# Side-chain substitutions in a minibinder against an Alteromonadaceae esterase

The binder covers a surface of this Alteromonadaceae esterase made largely of loops, with short stretches of helix and strand. The patch combines acidic side chains, accessible backbone groups, and nonpolar surface from leucine, proline and tyrosine.

Target sequence: MSTDKVADTEQCKKTILYLHGFLSSNQSAKAVETINYVKEHHSDIDIIAPLLPSRPDEVVKLLNVLLKQYRTSLIGFIGSSLGGYFATWCAAQTSKPAVLINPAVKPYALLDDYMGWHQNPYTKDEFEVTADFKQKIKSLEVESVAELKILALLQTKDETLDYKEAEAKFAANELEVIEGGNHAFEHYSDYLPQIIKFLNSSTC

Starting binder, 71 residues: NPEDNRILDAEQIRELIREIFKELELDSPELIAKMEEVAKAGGMAGKTYRQTTRIIRAYVDFVRDELGLYQ

The two are predicted to dock like this:
Amino acid sequence: MSTDKVADTEQCKKTILYLHGFLSSNQSAKAVETINYVKEHHSDIDIIAPLLPSRPDEVVKLLNVLLKQYRTSLIGFIGSSLGGYFATWCAAQTSKPAVLINPAVKPYALLDDYMGWHQNPYTKDEFEVTADFKQKIKSLEVESVAELKILALLQTKDETLDYKEAEAKFAANELEVIEGGNHAFEHYSDYLPQIIKFLNSSTC
Amino acid sequence: NPEDNRILDAEQIRELIREIFKELELDSPELIAKMEEVAKAGGMAGKTYRQTTRIIRAYVDFVRDELGLYQ
Repeated sequence: MSTDKVADTEQCKKTILYLHGFLSSNQSAKAVETINYVKEHHSDIDIIAPLLPSRPDEVVKLLNVLLKQYRTSLIGFIGSSLGGYFATWCAAQTSKPAVLINPAVKPYALLDDYMGWHQNPYTKDEFEVTADFKQKIKSLEVESVAELKILALLQTKDETLDYKEAEAKFAANELEVIEGGNHAFEHYSDYLPQIIKFLNSSTC
Repeated sequence: NPEDNRILDAEQIRELIREIFKELELDSPELIAKMEEVAKAGGMAGKTYRQTTRIIRAYVDFVRDELGLYQ
């Protein structure tokens, strides 16, 4: 009886986690554009774009599972809006780089405007923003980011977030402030080569 | 701003949707109707002008995606 052989040369696959924002999903245009770009242009990279739960304690549990699962292949994170806040947290946990797209800086302060019940329009999940929700978001804050490898991309006409908060928070990191645009990050796909180049600096 | 704390009725919410969508250059009847549907399902009753504005802006990306405007 011959033994089974694993005869293939294992390709060194690299993993990037894409983290979507509040009331969004892994089916958003930016998430889909990121996955498609990498599939077409970087066959050695997999984008893992989890569907983040609405509740912060469930987000943290999921992120910890993914960080463990991809520990050896992980090269960095991309995060949009609230997902940028989570990507910063992930970068602090792993010392891996992150690219932040119109990131939230103090989302727990902004959540005062979102108190009460919501339905995620992508998933139909219903959840309540409460004081406890806000406190759990606040508990993920990374106060010192200067030693993290971060590229923050900000559009100055972001109608949801004040870009100057992120500009100040990430002043010691790599920072690109783009005049104009919006919260969705206008012309996002034009930046994908730069984003992947920033993250794709390591070998397995 | 004292107007930020005003509670909106259904017609005022619809007018606010039209204003935001015009500002964003998304003011087609199809997009506005989709946003009104999402807003009703999402539960805007009892929210202030400020809260309603924030929530409408948060849903804009979904409305674009649902109607295929990013593709």

All structures and effects on binding described here come from computational prediction, not from experiment.

The starting binder engages mainly through its third helix. Its Arg50, Gln51 and Arg54 gather around target Asp113, its Tyr59 and Phe62 cover target Leu23, Pro121 and Tyr122, and its Asp65 hydrogen-bonds to target Tyr122 and the backbone of target Ala29. Each mutant is built on and compared with the parent sequence, meaning the best design up to that point.

## R57L

R57L outperforms the starting design in silico. On the third helix, binder Arg57 lies against target Glu159 without forming a salt bridge, and leucine preserves the contact. Binder Leu24 now also meets that glutamate, binder Asp61 reaches target Ala184, and binder Arg54 gains a backbone hydrogen bond with target Tyr114. A compact nonpolar side chain probably fits better along the glutamate's methylene groups. R57L is carried forward.

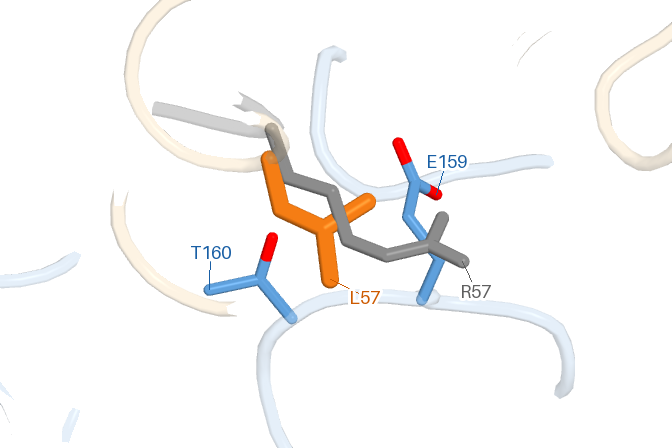
R57L beside target Glu159 and Thr160, with the old side chain in gray, the new one in orange and target residues in blue. These views use one predicted model apiece and draw its polar contacts as dashes; the text counts only contacts that most of the models share.

## K47R/Y70N

This pair of loop substitutions comes out ahead in the prediction. Binder Lys47 only grazes target Met115 and Trp117, whereas arginine hydrogen-bonds to the backbone of both, a task suited to its broad guanidinium group. Binder Asn70 gives up the tyrosine's contact with target Ala29, and binder Arg64 gains a salt bridge to target Glu159. Arg47 is a plausible contributor, but this mutant cannot apportion the gain. Both substitutions enter the parent sequence.

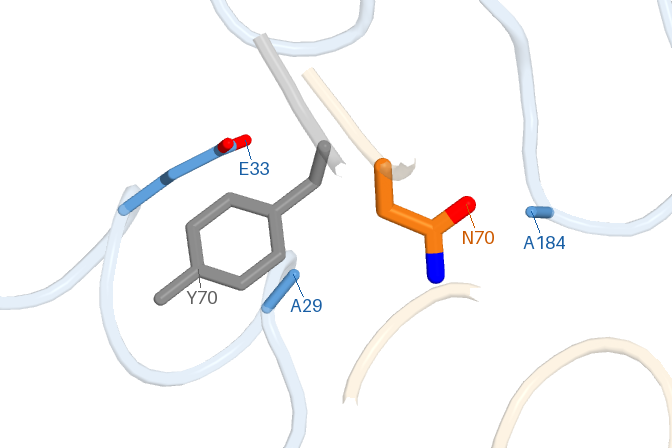
Y70N with target Ala29, Glu33 and Ala184.

## G42L/N70Y

G42L/N70Y underperforms in silico and is dropped. Binder Leu42, on the second helix, merely brushes target Gln119, and the restored Tyr70 hardly reaches target Ala29. Meanwhile binder Arg47 loses its hydrogen bond to target Met115, and binder Ile55 parts from target Tyr114. Bulk in place of glycine may displace the neighboring loop, although neither substitution is tested alone.

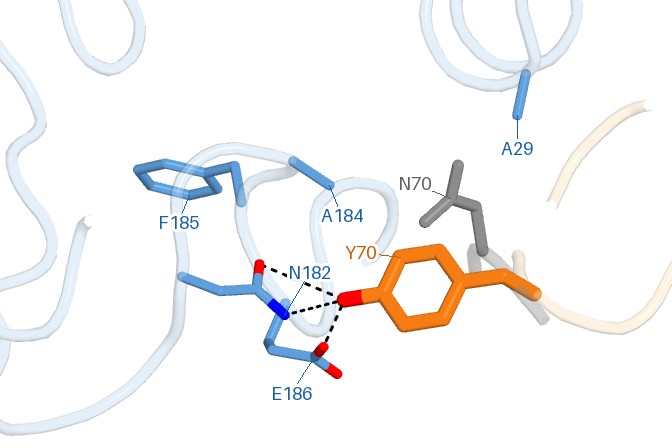
N70Y with target Ala29, Asn182, Ala184, Phe185 and Glu186.

## R47I/R64K

The prediction puts this mutant far behind the parent sequence. Isoleucine at binder position 47 has no side-chain donors for the backbone of target Met115 and Trp117. Binder Lys64 keeps a positive charge, yet holds neither the salt bridge to target Glu159 nor the contact with target Asn182. Binder Arg54 and Ile55 also lose interactions with target Tyr114, suggesting that the disturbance spreads.

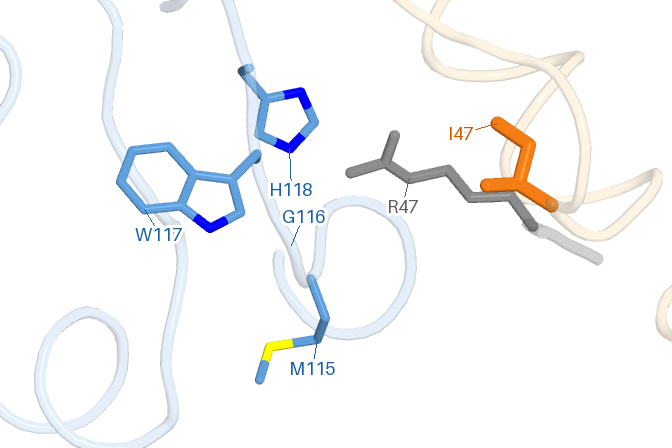
R47I beside target Met115, Gly116, Trp117 and His118.

## Q51N/F62L

Q51N/F62L underperforms by a wide margin in silico. Binder Asn51 still touches target Asp113 and adds a hydrogen bond to its backbone, while binder Leu62 remains against target Pro121 and Tyr122. Elsewhere, binder Leu24 separates from target Glu159. These modest changes do not explain so large a drop. Leucine may cover the target's rings less fully than a flat phenyl group does, but the shorter amide at position 51 could also be responsible.

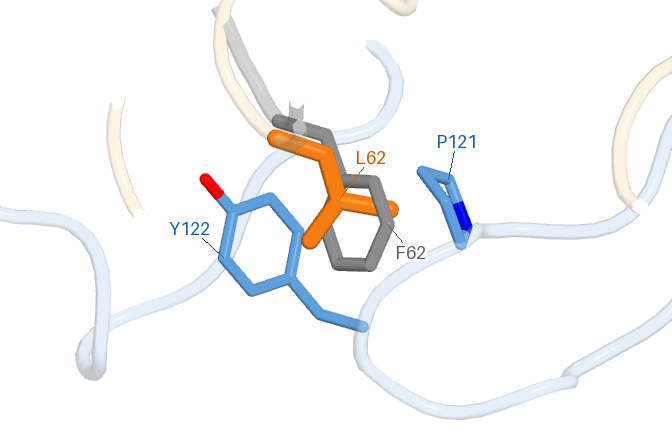
F62L with target Pro121 and Tyr122.

## V38R/Y59M

This mutant comes out behind in the prediction. Binder Met59 retains the tyrosine's contacts with target Leu23 and Pro121 but lacks its hydrogen bond to the backbone of target Gln119. On the second helix, binder Arg38 reaches target Pro121 more fully than valine does, while bringing a positive charge close to target Lys124. Repulsion, loss of the aromatic side chain, or both could account for the result.

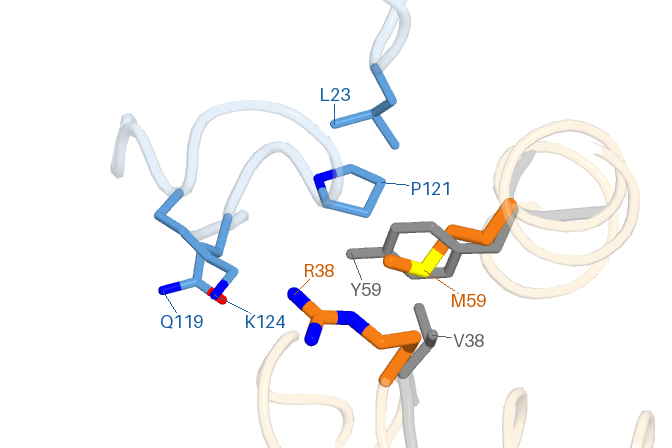
Y59M and V38R with target Leu23, Gln119, Pro121 and Lys124.

## V38Y/Y59T

With V38Y/Y59T, the design falls far behind in the prediction. The binder cannot be placed reliably on the target, so no new contacts can be described. Threonine is probably too short to cover target Leu23 and Pro121 as binder Tyr59 does, and its branched side chain is less suited to a helix. Tyrosine at binder position 38 may add crowding.

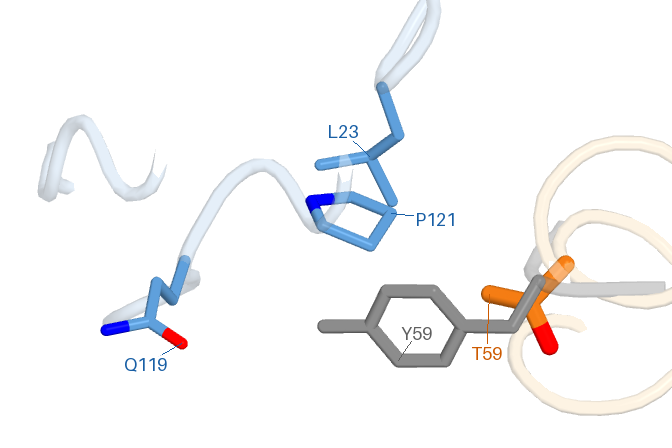
Y59T laid onto the pose of the parent sequence, with target Leu23, Gln119 and Pro121.

## G42A/L57N

G42A/L57N underperforms heavily in silico. Binder Ala42 makes only glancing contact with target Trp117. Binder Asn57 is about the size of leucine but polar, and it loses the close fit against target Glu159. That agrees with a preference for nonpolar surface at position 57, though replacing the glycine may carry its own cost.

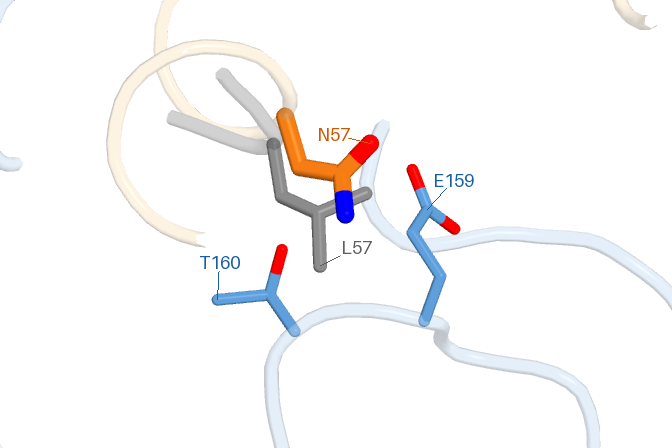
L57N beside target Glu159 and Thr160.

## R47L/A58L

This combination comes out far behind the parent sequence in the prediction. Binder Leu47 forfeits the hydrogen bonds to target Met115 and Trp117. Binder Leu58 presses against target Phe22, Leu23 and Tyr114, where alanine makes little contact, and binder Arg54 loses its backbone hydrogen bond with that tyrosine. More contact need not mean a better fit, since the larger side chain may wedge the helix away from the surface.

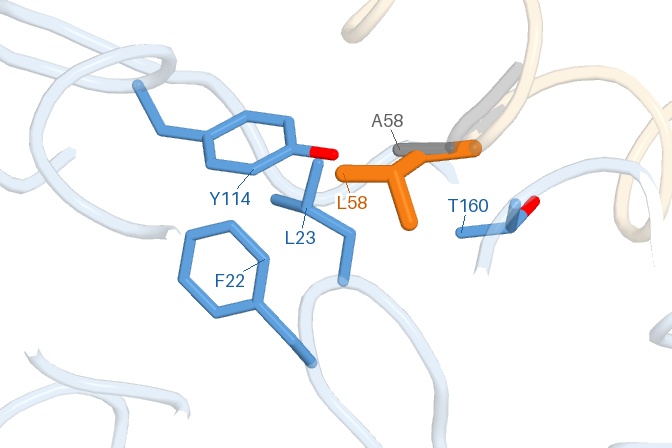
A58L with target Phe22, Leu23, Tyr114 and Thr160.

## L24F/D61G

In silico, L24F/D61G strongly underperforms. On the first helix, binder Phe24 still rests on target Glu159. Glycine at binder position 61 removes a negative charge near that glutamate, which might seem helpful, but the contact with target Ala184 disappears, as does the salt bridge made by binder Arg64. Glycine may loosen the third helix, though its effect cannot be separated from that of the larger Phe24.

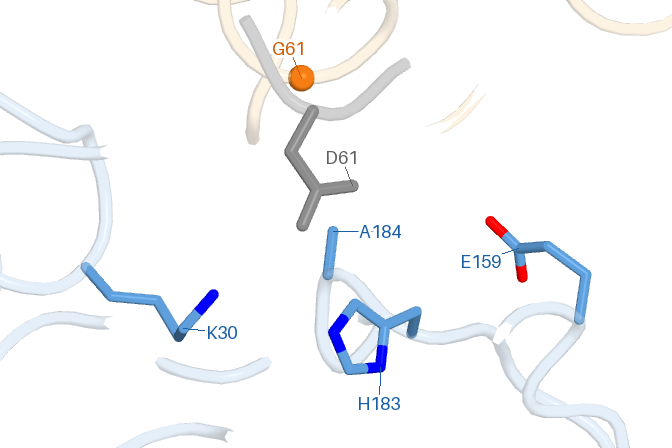
D61G with target Lys30, Glu159, His183 and Ala184.

## R64S/N70H

R64S/N70H comes out about level in the prediction, and the parent sequence stays. Binder Ser64 loses the salt bridge to target Glu159 and the contact with target Asn182, while binder His70 only skims target Ala29. New hydrogen bonds link binder Arg54, Phe62 and Gln71 to target Thr160, Tyr122 and Asn182, respectively. The salt bridge thus appears dispensable, at least where other contacts can compensate.

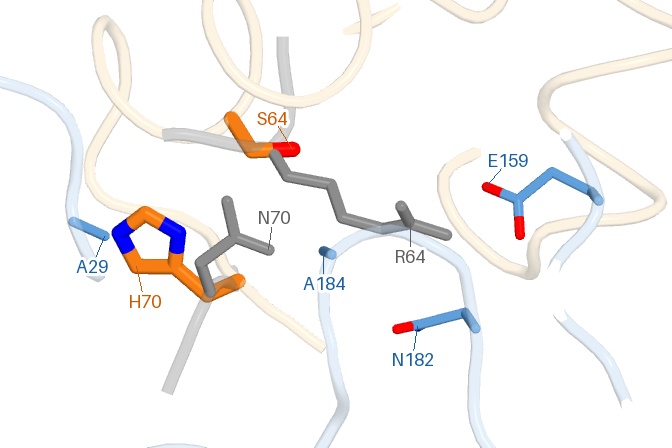
R64S and N70H with target Ala29, Glu159, Asn182 and Ala184.

## L24V

The single substitution L24V underperforms in silico. Valine maintains contact with target Glu159, but binder Asp65 no longer sits snugly against target Ala29. The contacts give no direct explanation. Being shorter than leucine and less favorable in a helix, valine may alter how the first helix supports the third.

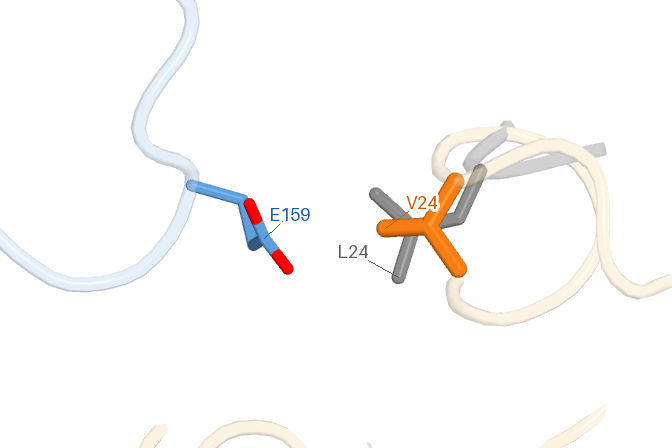
L24V beside target Glu159.

## A41Q/L57S

This mutant finishes behind the parent sequence in the prediction. Binder Gln41, on the second helix, stays at the fringe of target Gln119 and Lys124. Binder Ser57 gains a backbone hydrogen bond with target Thr160 but gives up leucine's contact with target Glu159. As with asparagine, a polar residue seems a poor exchange at position 57, although again a second substitution clouds the comparison.

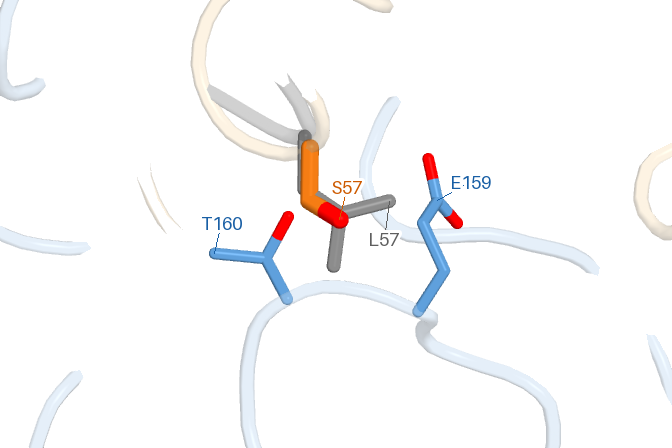
L57S with target Glu159 and Thr160.

## L24H

Histidine at binder position 24 comes out behind in the prediction. Unlike leucine, it makes no lasting contact with target Glu159. The salt bridge from binder Arg64 also goes, binder Asp61 leaves target Ala184, and binder Arg54 trades a hydrogen bond with target Tyr114 for one with target Thr160. Together with L24V, this suggests that leucine's shape and nonpolar character help seat the binder.

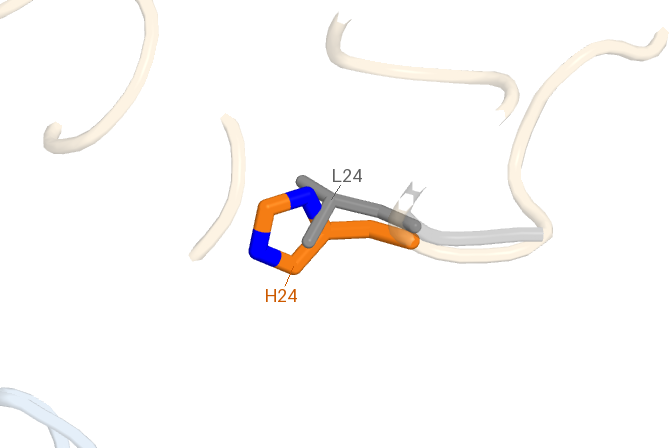
L24H, with the parent binder laid onto the new pose and no target residue near enough to be drawn.

## N70R

N70R performs on a par with the parent sequence in silico and is not retained. Binder Asn70 lies loosely near target Ala29, Glu33 and Ala184, and arginine approaches the glutamate without forming a salt bridge. Binder Arg64 and Asp65 gain contacts with target Ala184 and Ser28, respectively, to no evident benefit. This peripheral position seems to accept several polar side chains.

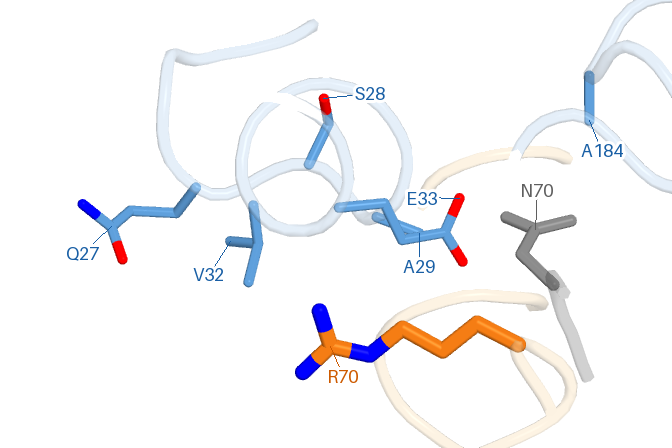
N70R with target Gln27, Ser28, Ala29, Val32, Glu33 and Ala184.

## R47L

On its own, R47L underperforms in silico. The hydrogen bonds to the backbone of target Met115 and Trp117 vanish while the other contacts hold, which supports a direct contribution from binder Arg47. The decline is smaller than that of R47L/A58L, so Leu58 evidently adds a penalty in that double mutant.

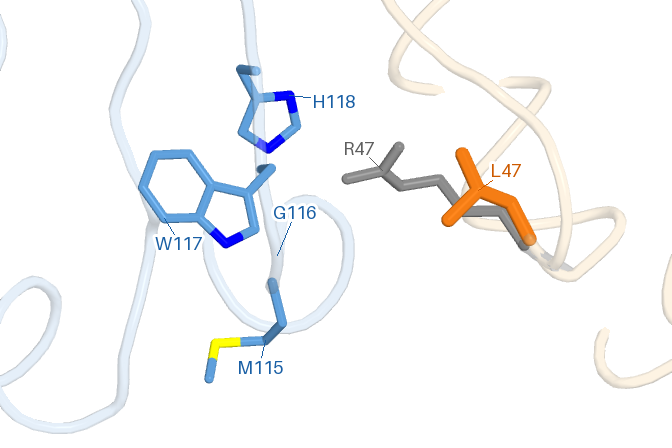
R47L beside target Met115, Gly116, Trp117 and His118.

## L31A/V60L

L31A/V60L outperforms the parent sequence in silico. Binder Val60 scarcely reaches target Glu159, whereas the longer leucine settles against it. Position 31, on the binder's second helix, has no persistent target contact with either side chain. Binder Tyr59 loses its hydrogen bond to target Gln119, so that bond appears nonessential. Fuller packing around the glutamate is a plausible cause of the gain, but Ala31 could act through the binder's fold. Both substitutions are carried forward.

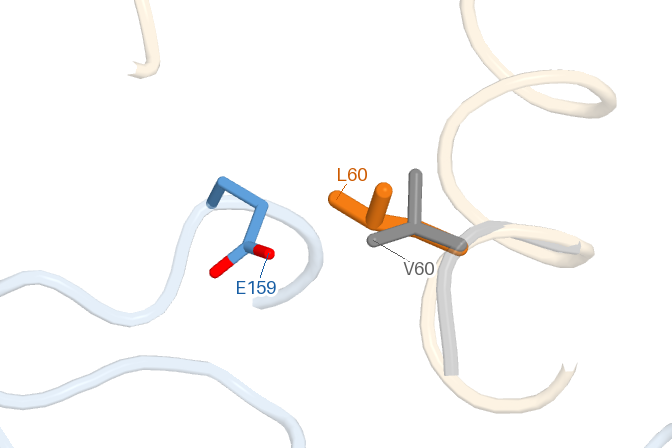
V60L beside target Glu159.

## R47V/Y59G

The prediction leaves R47V/Y59G far behind the new parent sequence. Binder Val47 cannot replace arginine's hydrogen bonds to target Met115 and Trp117, and binder Gly59 has no side chain to lay over target Leu23 and Pro121. Binder Val38 now meets that proline, and binder Phe62 and Asp65 add interactions with target Tyr122. These gains apparently cannot offset the loss of both a polar anchor and an aromatic one.

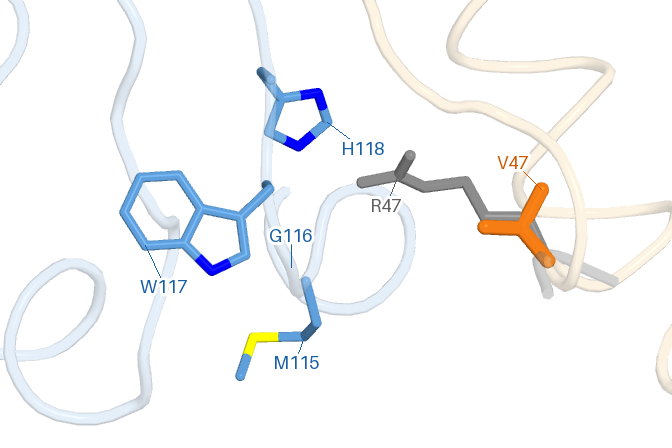
R47V beside target Met115, Gly116, Trp117 and His118.

## L31A/K47R/R57L/V60L/Y70N

The best design overall carries these five substitutions. It comes out far ahead of the starting binder in the prediction, and its interface is modelled with confidence.

Final sequence: NPEDNRILDAEQIRELIREIFKELELDSPEAIAKMEEVAKAGGMAGRTYRQTTRIILAYLDFVRDELGLNQ

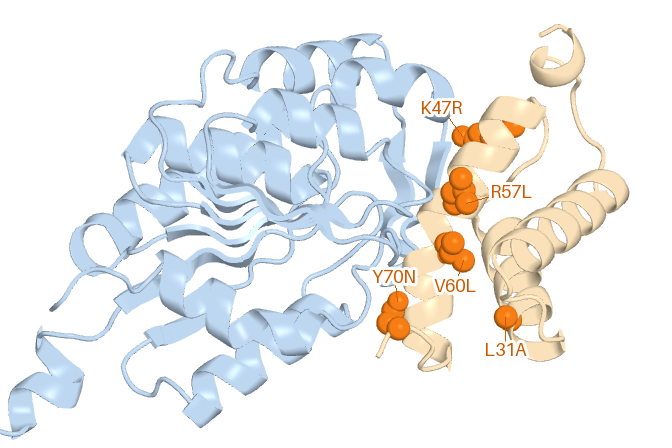
The whole final complex, with the target in pale blue, the binder in pale orange and side chains that differ from the start as orange spheres.

## What this surface asks of a binder

The predictions favor arginine at binder position 47, where it can donate hydrogen bonds to the backbone of target Met115 and Trp117. Around target Glu159 they favor packing, with leucines at binder positions 24 and 57 and probably 60, while the salt bridge from binder Arg64 appears replaceable.

The best design also keeps aromatic rings at binder positions 59 and 62, over target Leu23, Pro121 and Tyr122, and aspartate at binder position 61, against target Ala184. The evidence for these comes from double mutants. Binder Arg50 and Arg54 form salt bridges with target Asp113, binder Ile55 rests on target Tyr114 and His118, and binder Asp65 hydrogen-bonds to target Ala29 and Tyr122, although no mutant tests these positions.

On the binder, the predictions disfavor aliphatic residues at position 47, valine or histidine at 24, and leucine in place of the small Ala58. Less certainly, they disfavor small polar residues at 57, glycine within the third helix, and anything larger than glycine at 42.